The target is an AraC-type arabinose-binding/dimerisation domain-containing protein from bacteria.

Target sequence: MDPVPIYTPSDWLHDATRPPAAPFGSAGRFAVPLHGGRFDRHFHDTAELWFVAEGRAKILVDGAERYVQSGDIVLTLAGDEHDFIEVYETVRGFFAESPVPPGGRGGHRHTDPGLAAGHDVPTRPLPGDFPARHGDGAARKGTA

Starting nanobody, numbered sequentially rather than by an antibody scheme: EVQLVESGGGLVQAGGSLRLSCVASGIIFGFDGSAWYRQPPGNERDWVATIQYGNKFYADSVKGRFTVSRDNAKNTLYLQMNSLEPEDTATYYCWDYLNEIWGQGTLVTVSS

Co-folded model of the target and the binder:
Amino acid sequence: MDPVPIYTPSDWLHDATRPPAAPFGSAGRFAVPLHGGRFDRHFHDTAELWFVAEGRAKILVDGAERYVQSGDIVLTLAGDEHDFIEVYETVRGFFAESPVPPGGRGGHRHTDPGLAAGHDVPTRPLPGDFPARHGDGAARKGTA
Amino acid sequence: EVQLVESGGGLVQAGGSLRLSCVASGIIFGFDGSAWYRQPPGNERDWVATIQYGNKFYADSVKGRFTVSRDNAKNTLYLQMNSLEPEDTATYYCWDYLNEIWGQGTLVTVSS
């Protein structure tokens, strides 16, 4: 009986490490650090979830710019173009992808070949219209 | 005990090649991002290349000449530098997103 895999930052769930019964295409960590974050605007043939564990940023998903922060889950469906536009606090999180559909492939796809080069994710001060922290506001308001 | 150590720098003629290595000890490189930067004499540190999983990104000034790669078994990040030019002269540093640490640097000097 093979042990259940635990994936670390130096390993990730993908074709070479996936147990046959696992119903996922991939899973791993992602980060967008302050000062030096890079990202390529792309889409996938898979659906993807991002679980934001830390940080604050502005992202693009399917033409809409959105703020994200710790506690958020982002869904991108197959074909949804996504990107990181600005980072305000170092973002760390996890991703999980669906299995590659019949006729599809893994990896990043780009609407223009030049996008594959990626871009700097600019570091900016936190905007005044950025939402309050999730749950943290309740904890701070508590007299406990 | 935790450190990144660059090596492979040196003096090389224009048009030549070098391969830089960055060996991590006390930590393990994460797939979420590792990068090479360089600091030309008297200038700020400039981004050179980034690798995230299987995705590789390059500064315009080095695209087509430099290749970043990672060997997980050796816990080592590499920068293959071909067709070197005098403006590539700099101290080269590696950076790891996960641990947010810099190496000590390795000097590359490209002579005309």

All structures, and all judgements of whether binding rises, falls or holds, are computed rather than measured.

The first round makes the replacement Phe31→Asn in CDR1. One would expect this variant to bind far more weakly than the template, the best design so far. Phe31 lies against target Ser10, Asp11 and Trp12 and shares a backbone hydrogen bond with Pro9. The variant cannot be placed reliably, so lost packing is only a possible cause.

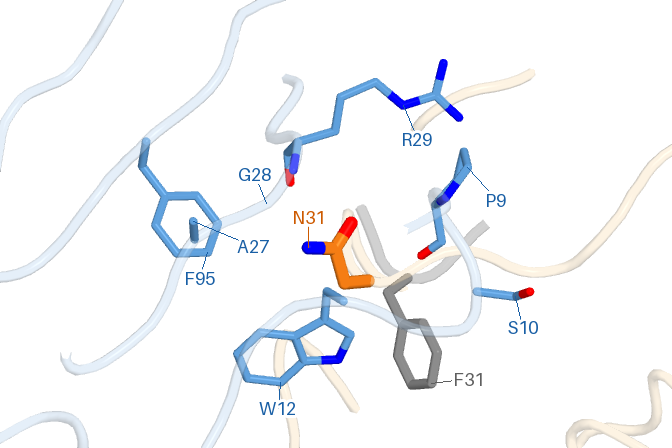
Phe31→Asn near target Pro9, Ser10 and Trp12, with the old side chain gray, the new one orange and target residues blue. Each close-up shows one of several predicted models, with close polar atoms joined by dashes; the description keeps to bonds found in a majority of the models.

For Phe29→Asn, also in CDR1, the model expects binding to fall sharply. Phe29 only grazes target Pro9 and Ser10, and the variant has no dependable docked structure. The contacts do not explain the loss, though a hydrophobic residue here may support the loop.

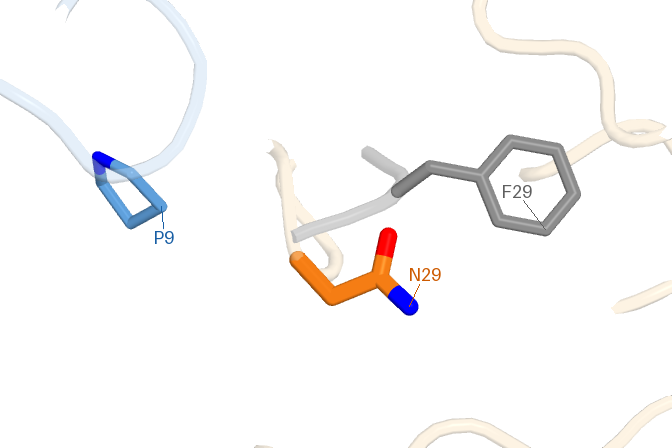
Phe29→Asn beside target Pro9.

Predicted affinity for the CDR2 variant Tyr53→Arg goes down steeply. Tyr53 rests on target Trp12, Arg29 and Phe95 and hydrogen-bonds to the Arg29 backbone. The variant's placement is uncertain, but a positive charge probably suits this aromatic, arginine-flanked patch poorly.

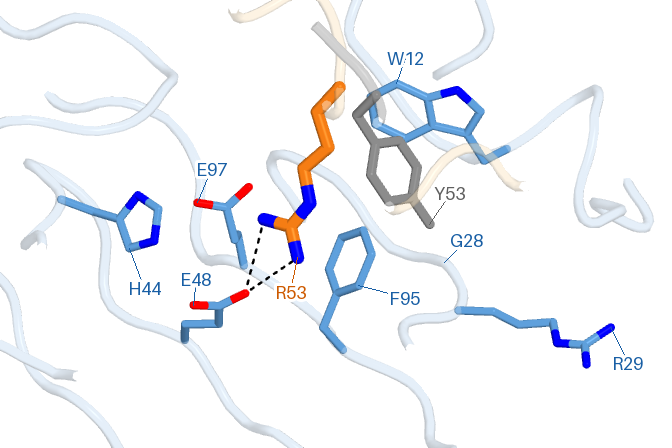
Tyr53→Arg among target Trp12, Arg29 and Phe95.

With Phe31→Tyr, the binder is predicted to engage the target much less readily. Only a hydroxyl is added, yet no convincing complex emerges. In this template, the ring's fit against target Ser10, Asp11 and Trp12 may be easily disturbed.

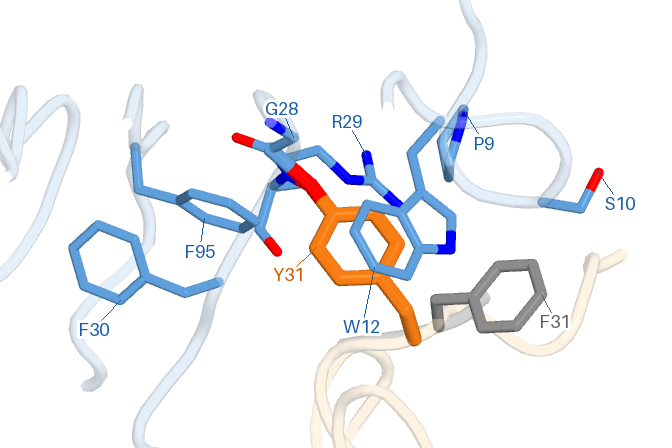
Phe31→Tyr near target Pro9, Ser10 and Trp12.

The next round combines Phe31→Asn with Gly54→Phe in CDR2. One would expect tighter binding, and this variant becomes the template. Asn31 keeps the backbone bond to target Pro9 and trades ring packing for hydrogen bonds to the Pro9 and Ser10 backbones. Where Gly54 makes no lasting contact, Phe54 reaches target Trp12 and His14. Since Asn31 alone is unfavorable, Phe54 accounts for the recovery, plausibly by restoring aromatic contact with Trp12.

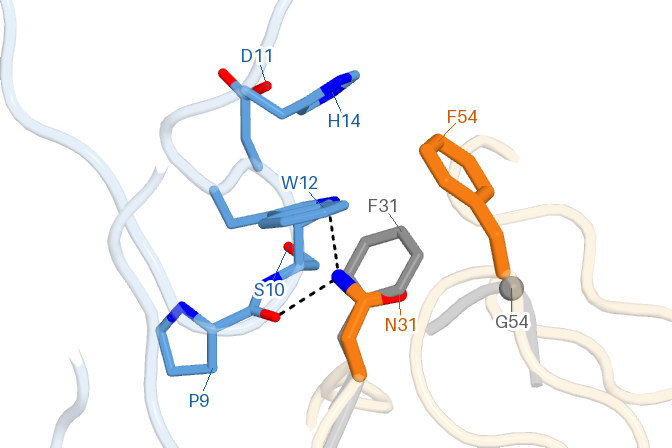
Phe31→Asn and Gly54→Phe with target Pro9, Ser10, Trp12 and His14.

For Asp32→Val in CDR1 together with Phe54→Arg, the model expects a large fall in binding. Val32 still touches target Arg29 and Phe30 and adds Ala31, but loses the salt bridge to Arg29. Arg54 gives up packing on target Trp12 and His14 for a hydrogen bond to His14 and a salt bridge to Asp15. Either replacement could be responsible.

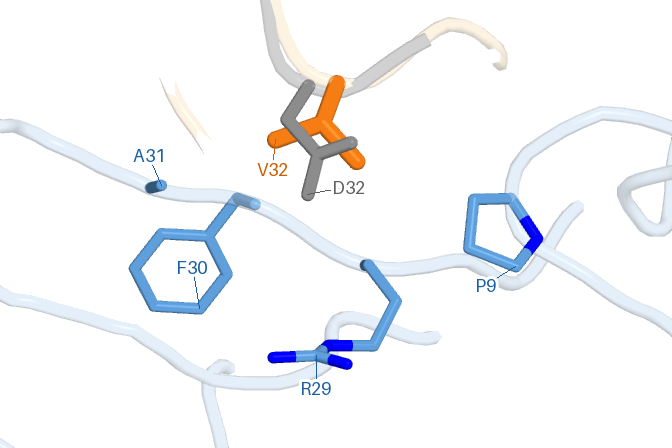
Asp32→Val beside target Arg29, Phe30 and Ala31.

Predicted affinity for Tyr97→Asp, in CDR3, goes down. Tyr97 covers target Pro33 and Gly37 and hydrogen-bonds to the Arg38 backbone, whereas Asp97 keeps only the Pro33 contact. A short, charged side chain probably gains too little on this surface to repay shedding its water.

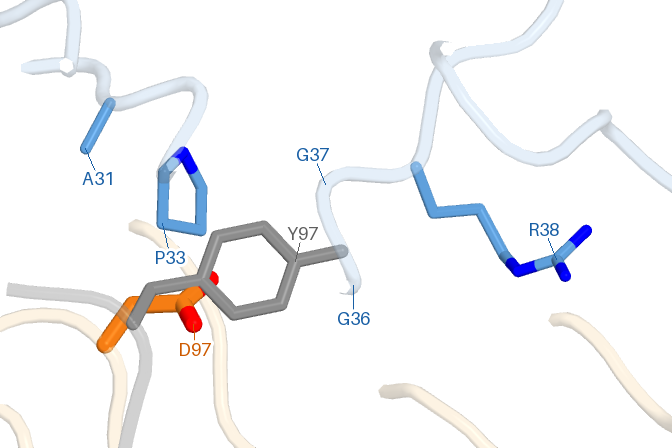
Tyr97→Asp near target Pro33, Gly37 and Arg38.

Carrying Tyr97→His, the binder is expected to bind far less readily. No trustworthy pose shows what becomes of the contacts with target Pro33, Gly37 and Arg38. A smaller, more polar ring apparently cannot stand in for tyrosine.

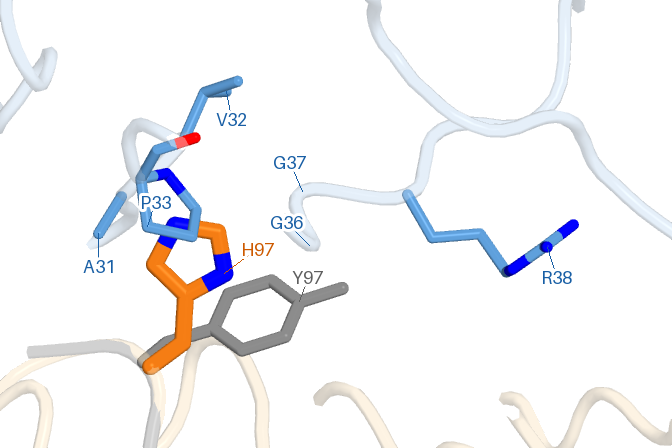
Tyr97→His, overlaid on the template's pose, with target Pro33, Gly37 and Arg38.

One would expect the Tyr53→Gly variant to bind more weakly than the template. Gly53 scarcely reaches target Trp12 and loses both Phe95 and the hydrogen bond to Arg29. Binder Asn31 shifts its side-chain contacts from target Pro9 and Ser10 to Trp12 and the Arg29 backbone, seemingly without making up for the missing ring.

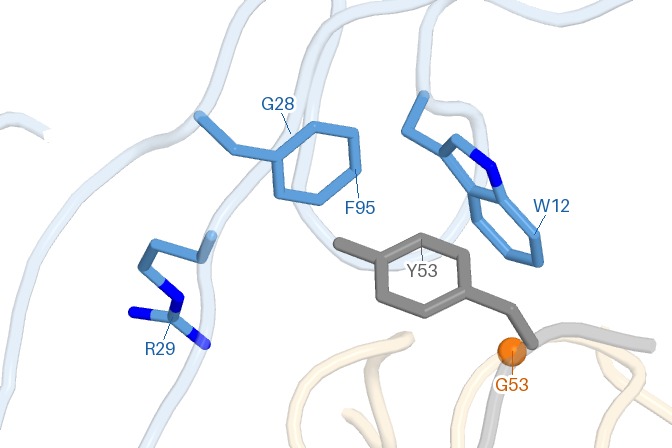
Tyr53→Gly among target Trp12, Arg29 and Phe95.

For Phe29→Leu with Gly30→Ser, both in CDR1, the model expects binding to fall. Leu29 brushes target Ser10 as the phenylalanine does, while Ser30 makes firmer contact with target Pro9 than glycine. Binder Asp32 loses target Phe30, and binder Tyr53 regains packing on target Arg29. These small shifts neither explain the result nor single out one replacement.

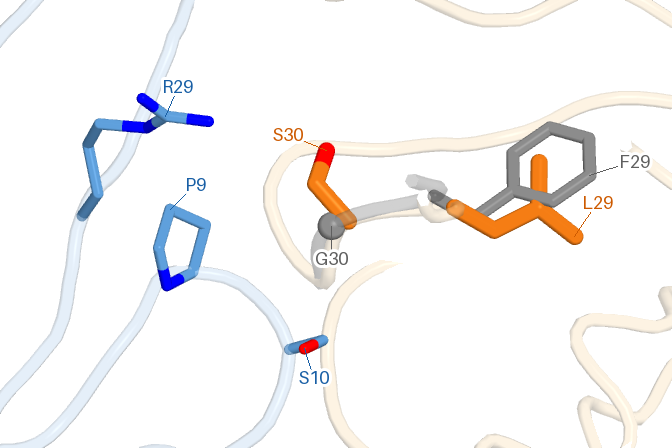
Phe29→Leu and Gly30→Ser near target Pro9, Ser10 and Arg29.

When Tyr53→Val is paired with Trp95→Leu in CDR3, predicted affinity goes down. Val53 retains target Trp12 and Phe95 but not the hydrogen bond to the Arg29 backbone. Position 95 moves from target Pro33 to Gly36, and binder Asn31 again turns toward target Trp12 and Arg29. Both replacements remove an aromatic ring, and their effects cannot be separated.

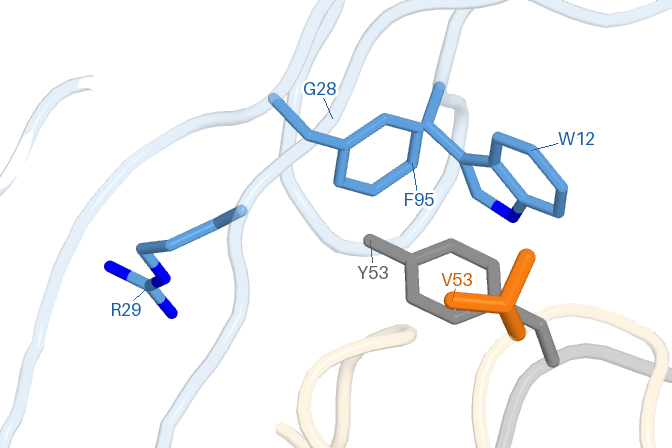
Tyr53→Val among target Trp12, Arg29 and Phe95.

With Leu98→Trp in CDR3, the binder is predicted to bind much more readily, and it becomes the template. Trp98 keeps leucine's packing on target Arg29 and Arg92 and its backbone hydrogen bond to Arg92, and adds target Phe30. The broad indole probably covers these strands more fully. The gain comes even though binder Tyr97 lets go of target Gly37 and Arg38.

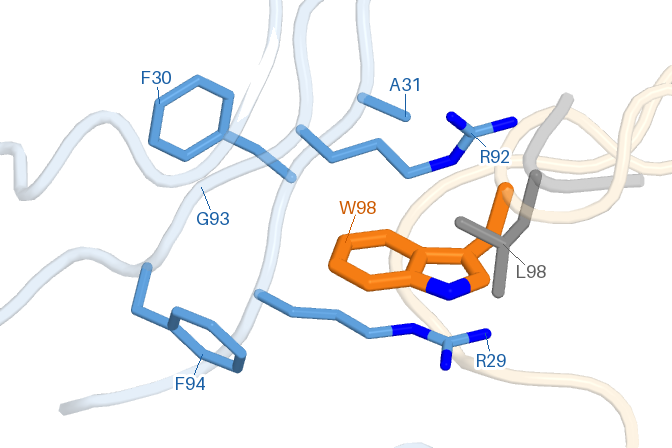
Leu98→Trp against target Arg29, Phe30 and Arg92.

One would expect the Phe54→Trp variant to bind about as tightly as the template, which is retained. Phe54 now lies against target Trp12 alone, and Trp54 also reaches His14. Phenylalanine seems to supply the useful aromatic contact already.

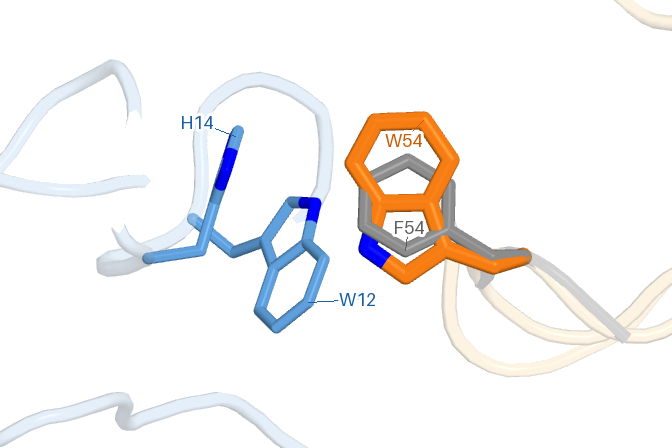
Phe54→Trp beside target Trp12 and His14.

For Asn55→Thr in CDR2, the model expects binding to hold, and Asn55 stays. Both small polar residues merely skim target His108, suggesting a peripheral position.

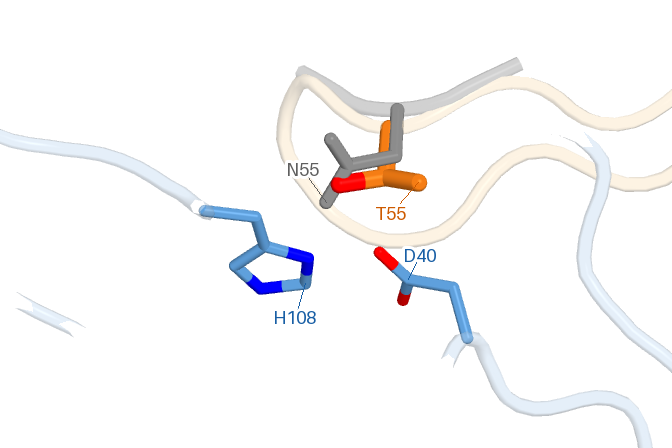
Asn55→Thr near target Asp40 and His108.

Predicted affinity for Gly30→Phe combined with Tyr53→Ile goes down. The new phenylalanine finds no stable partner on the target. Ile53, like valine, keeps target Trp12 and Phe95 but lacks the hydrogen bond to Arg29, and binder Asn31 loses its backbone pairing with target Pro9. This fits a preference for tyrosine at 53, although neither replacement is isolated.

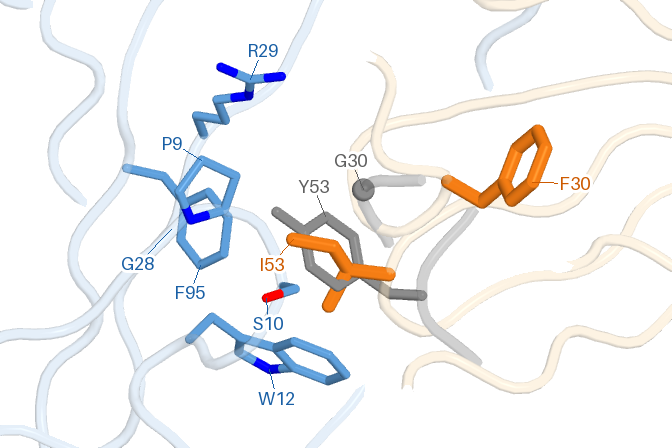
Gly30→Phe and Tyr53→Ile with target Pro9, Trp12, Arg29 and Phe95.

Given Phe57→Leu in CDR2, the binder is expected to bind much as before, and the template is unchanged. Phe57 spans target Arg38, Asp40, Ala117 and Gly118, while Leu57 keeps only Asp40. The lost contacts may matter little, or new ones, such as binder Asn55 with target His108, may offset them.

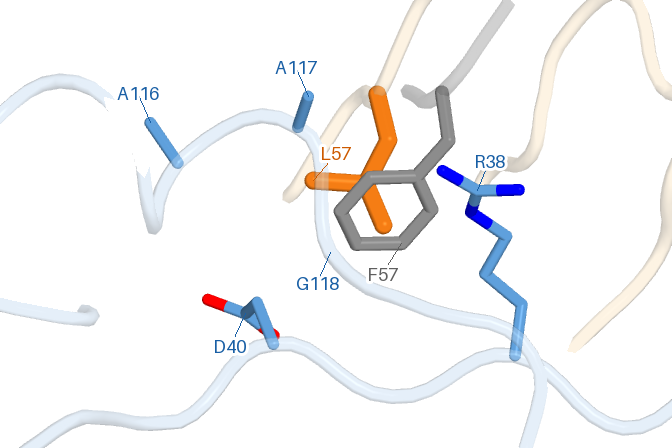
Phe57→Leu near target Arg38, Asp40, Ala117 and Gly118.

One would expect the Asp32→Trp variant to bind far more weakly than the template. Trp32 presses against target Pro9 and Arg29 but cannot form aspartate's salt bridge with that arginine. Together with the valine round, this suggests that the charge pair is worth more than added packing, though bulk may also hurt.

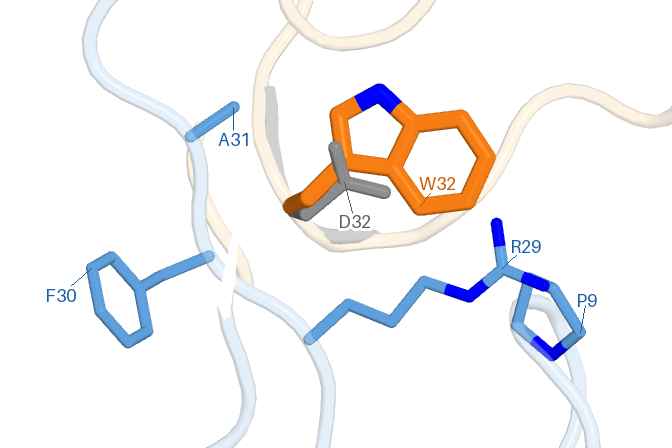
Asp32→Trp beside target Pro9, Arg29 and Phe30.

For Phe29→Leu with Asn31→Tyr, the model expects binding to hold, so the template stays. Leu29 remains at the fringe of target Ser10. Tyr31 keeps the backbone pairing with target Pro9 and the Trp12 contact, exchanging asparagine's other hydrogen bonds for packing on Ser10. Tyrosine's poor showing in the starting design suggests that tolerance here depends on the surrounding residues.

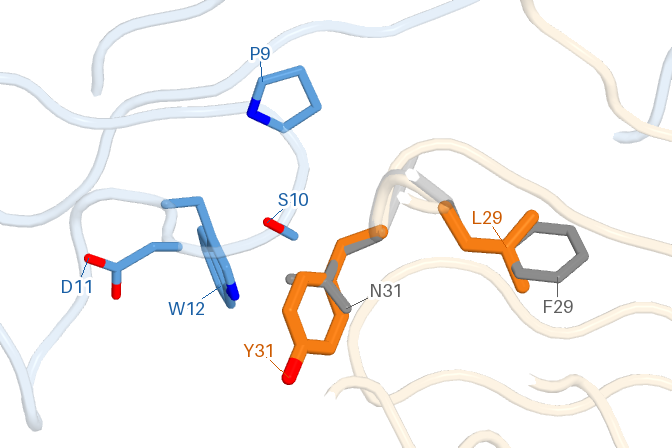
Phe29→Leu and Asn31→Tyr near target Pro9, Ser10 and Trp12.

The best design overall carries Phe31→Asn, Gly54→Phe and Leu98→Trp. Its interface is modelled with confidence, and its predicted binding is far stronger than at the start.

Final sequence: EVQLVESGGGLVQAGGSLRLSCVASGIIFGNDGSAWYRQPPGNERDWVATIQYFNKFYADSVKGRFTVSRDNAKNTLYLQMNSLEPEDTATYYCWDYWNEIWGQGTLVTVSS

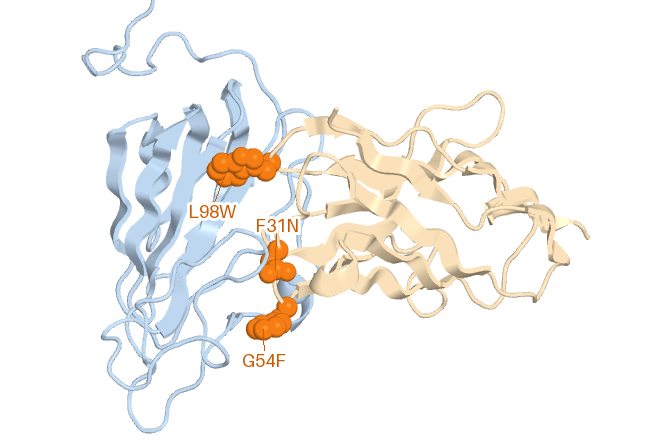
The final complex, with the target pale blue, the binder pale orange and side chains that differ from the start as orange spheres.

The predictions favor aromatic coverage of two target patches. At target Trp12 and Phe95, they favor binder Tyr53, which also bonds to the Arg29 backbone, alongside phenylalanine or tryptophan at 54. Across target Arg29, Phe30 and Arg92, they favor tryptophan at binder position 98, with binder Trp95 and Tyr97 covering nearby target Pro33. Binder Asp32 is best kept for its salt bridge to target Arg29. Binder Glu100 pairs similarly with target Arg92, although its importance is untested. Binder position 31 supplies a backbone bond to target Pro9 and accepts asparagine once Phe54 is present, while 55 and 57 tolerate conservative replacements. The predictions argue against removing the charge at 32, shrinking or charging the tyrosines at 53 and 97, and placing asparagine at binder position 29, despite that position's slight contact with the target.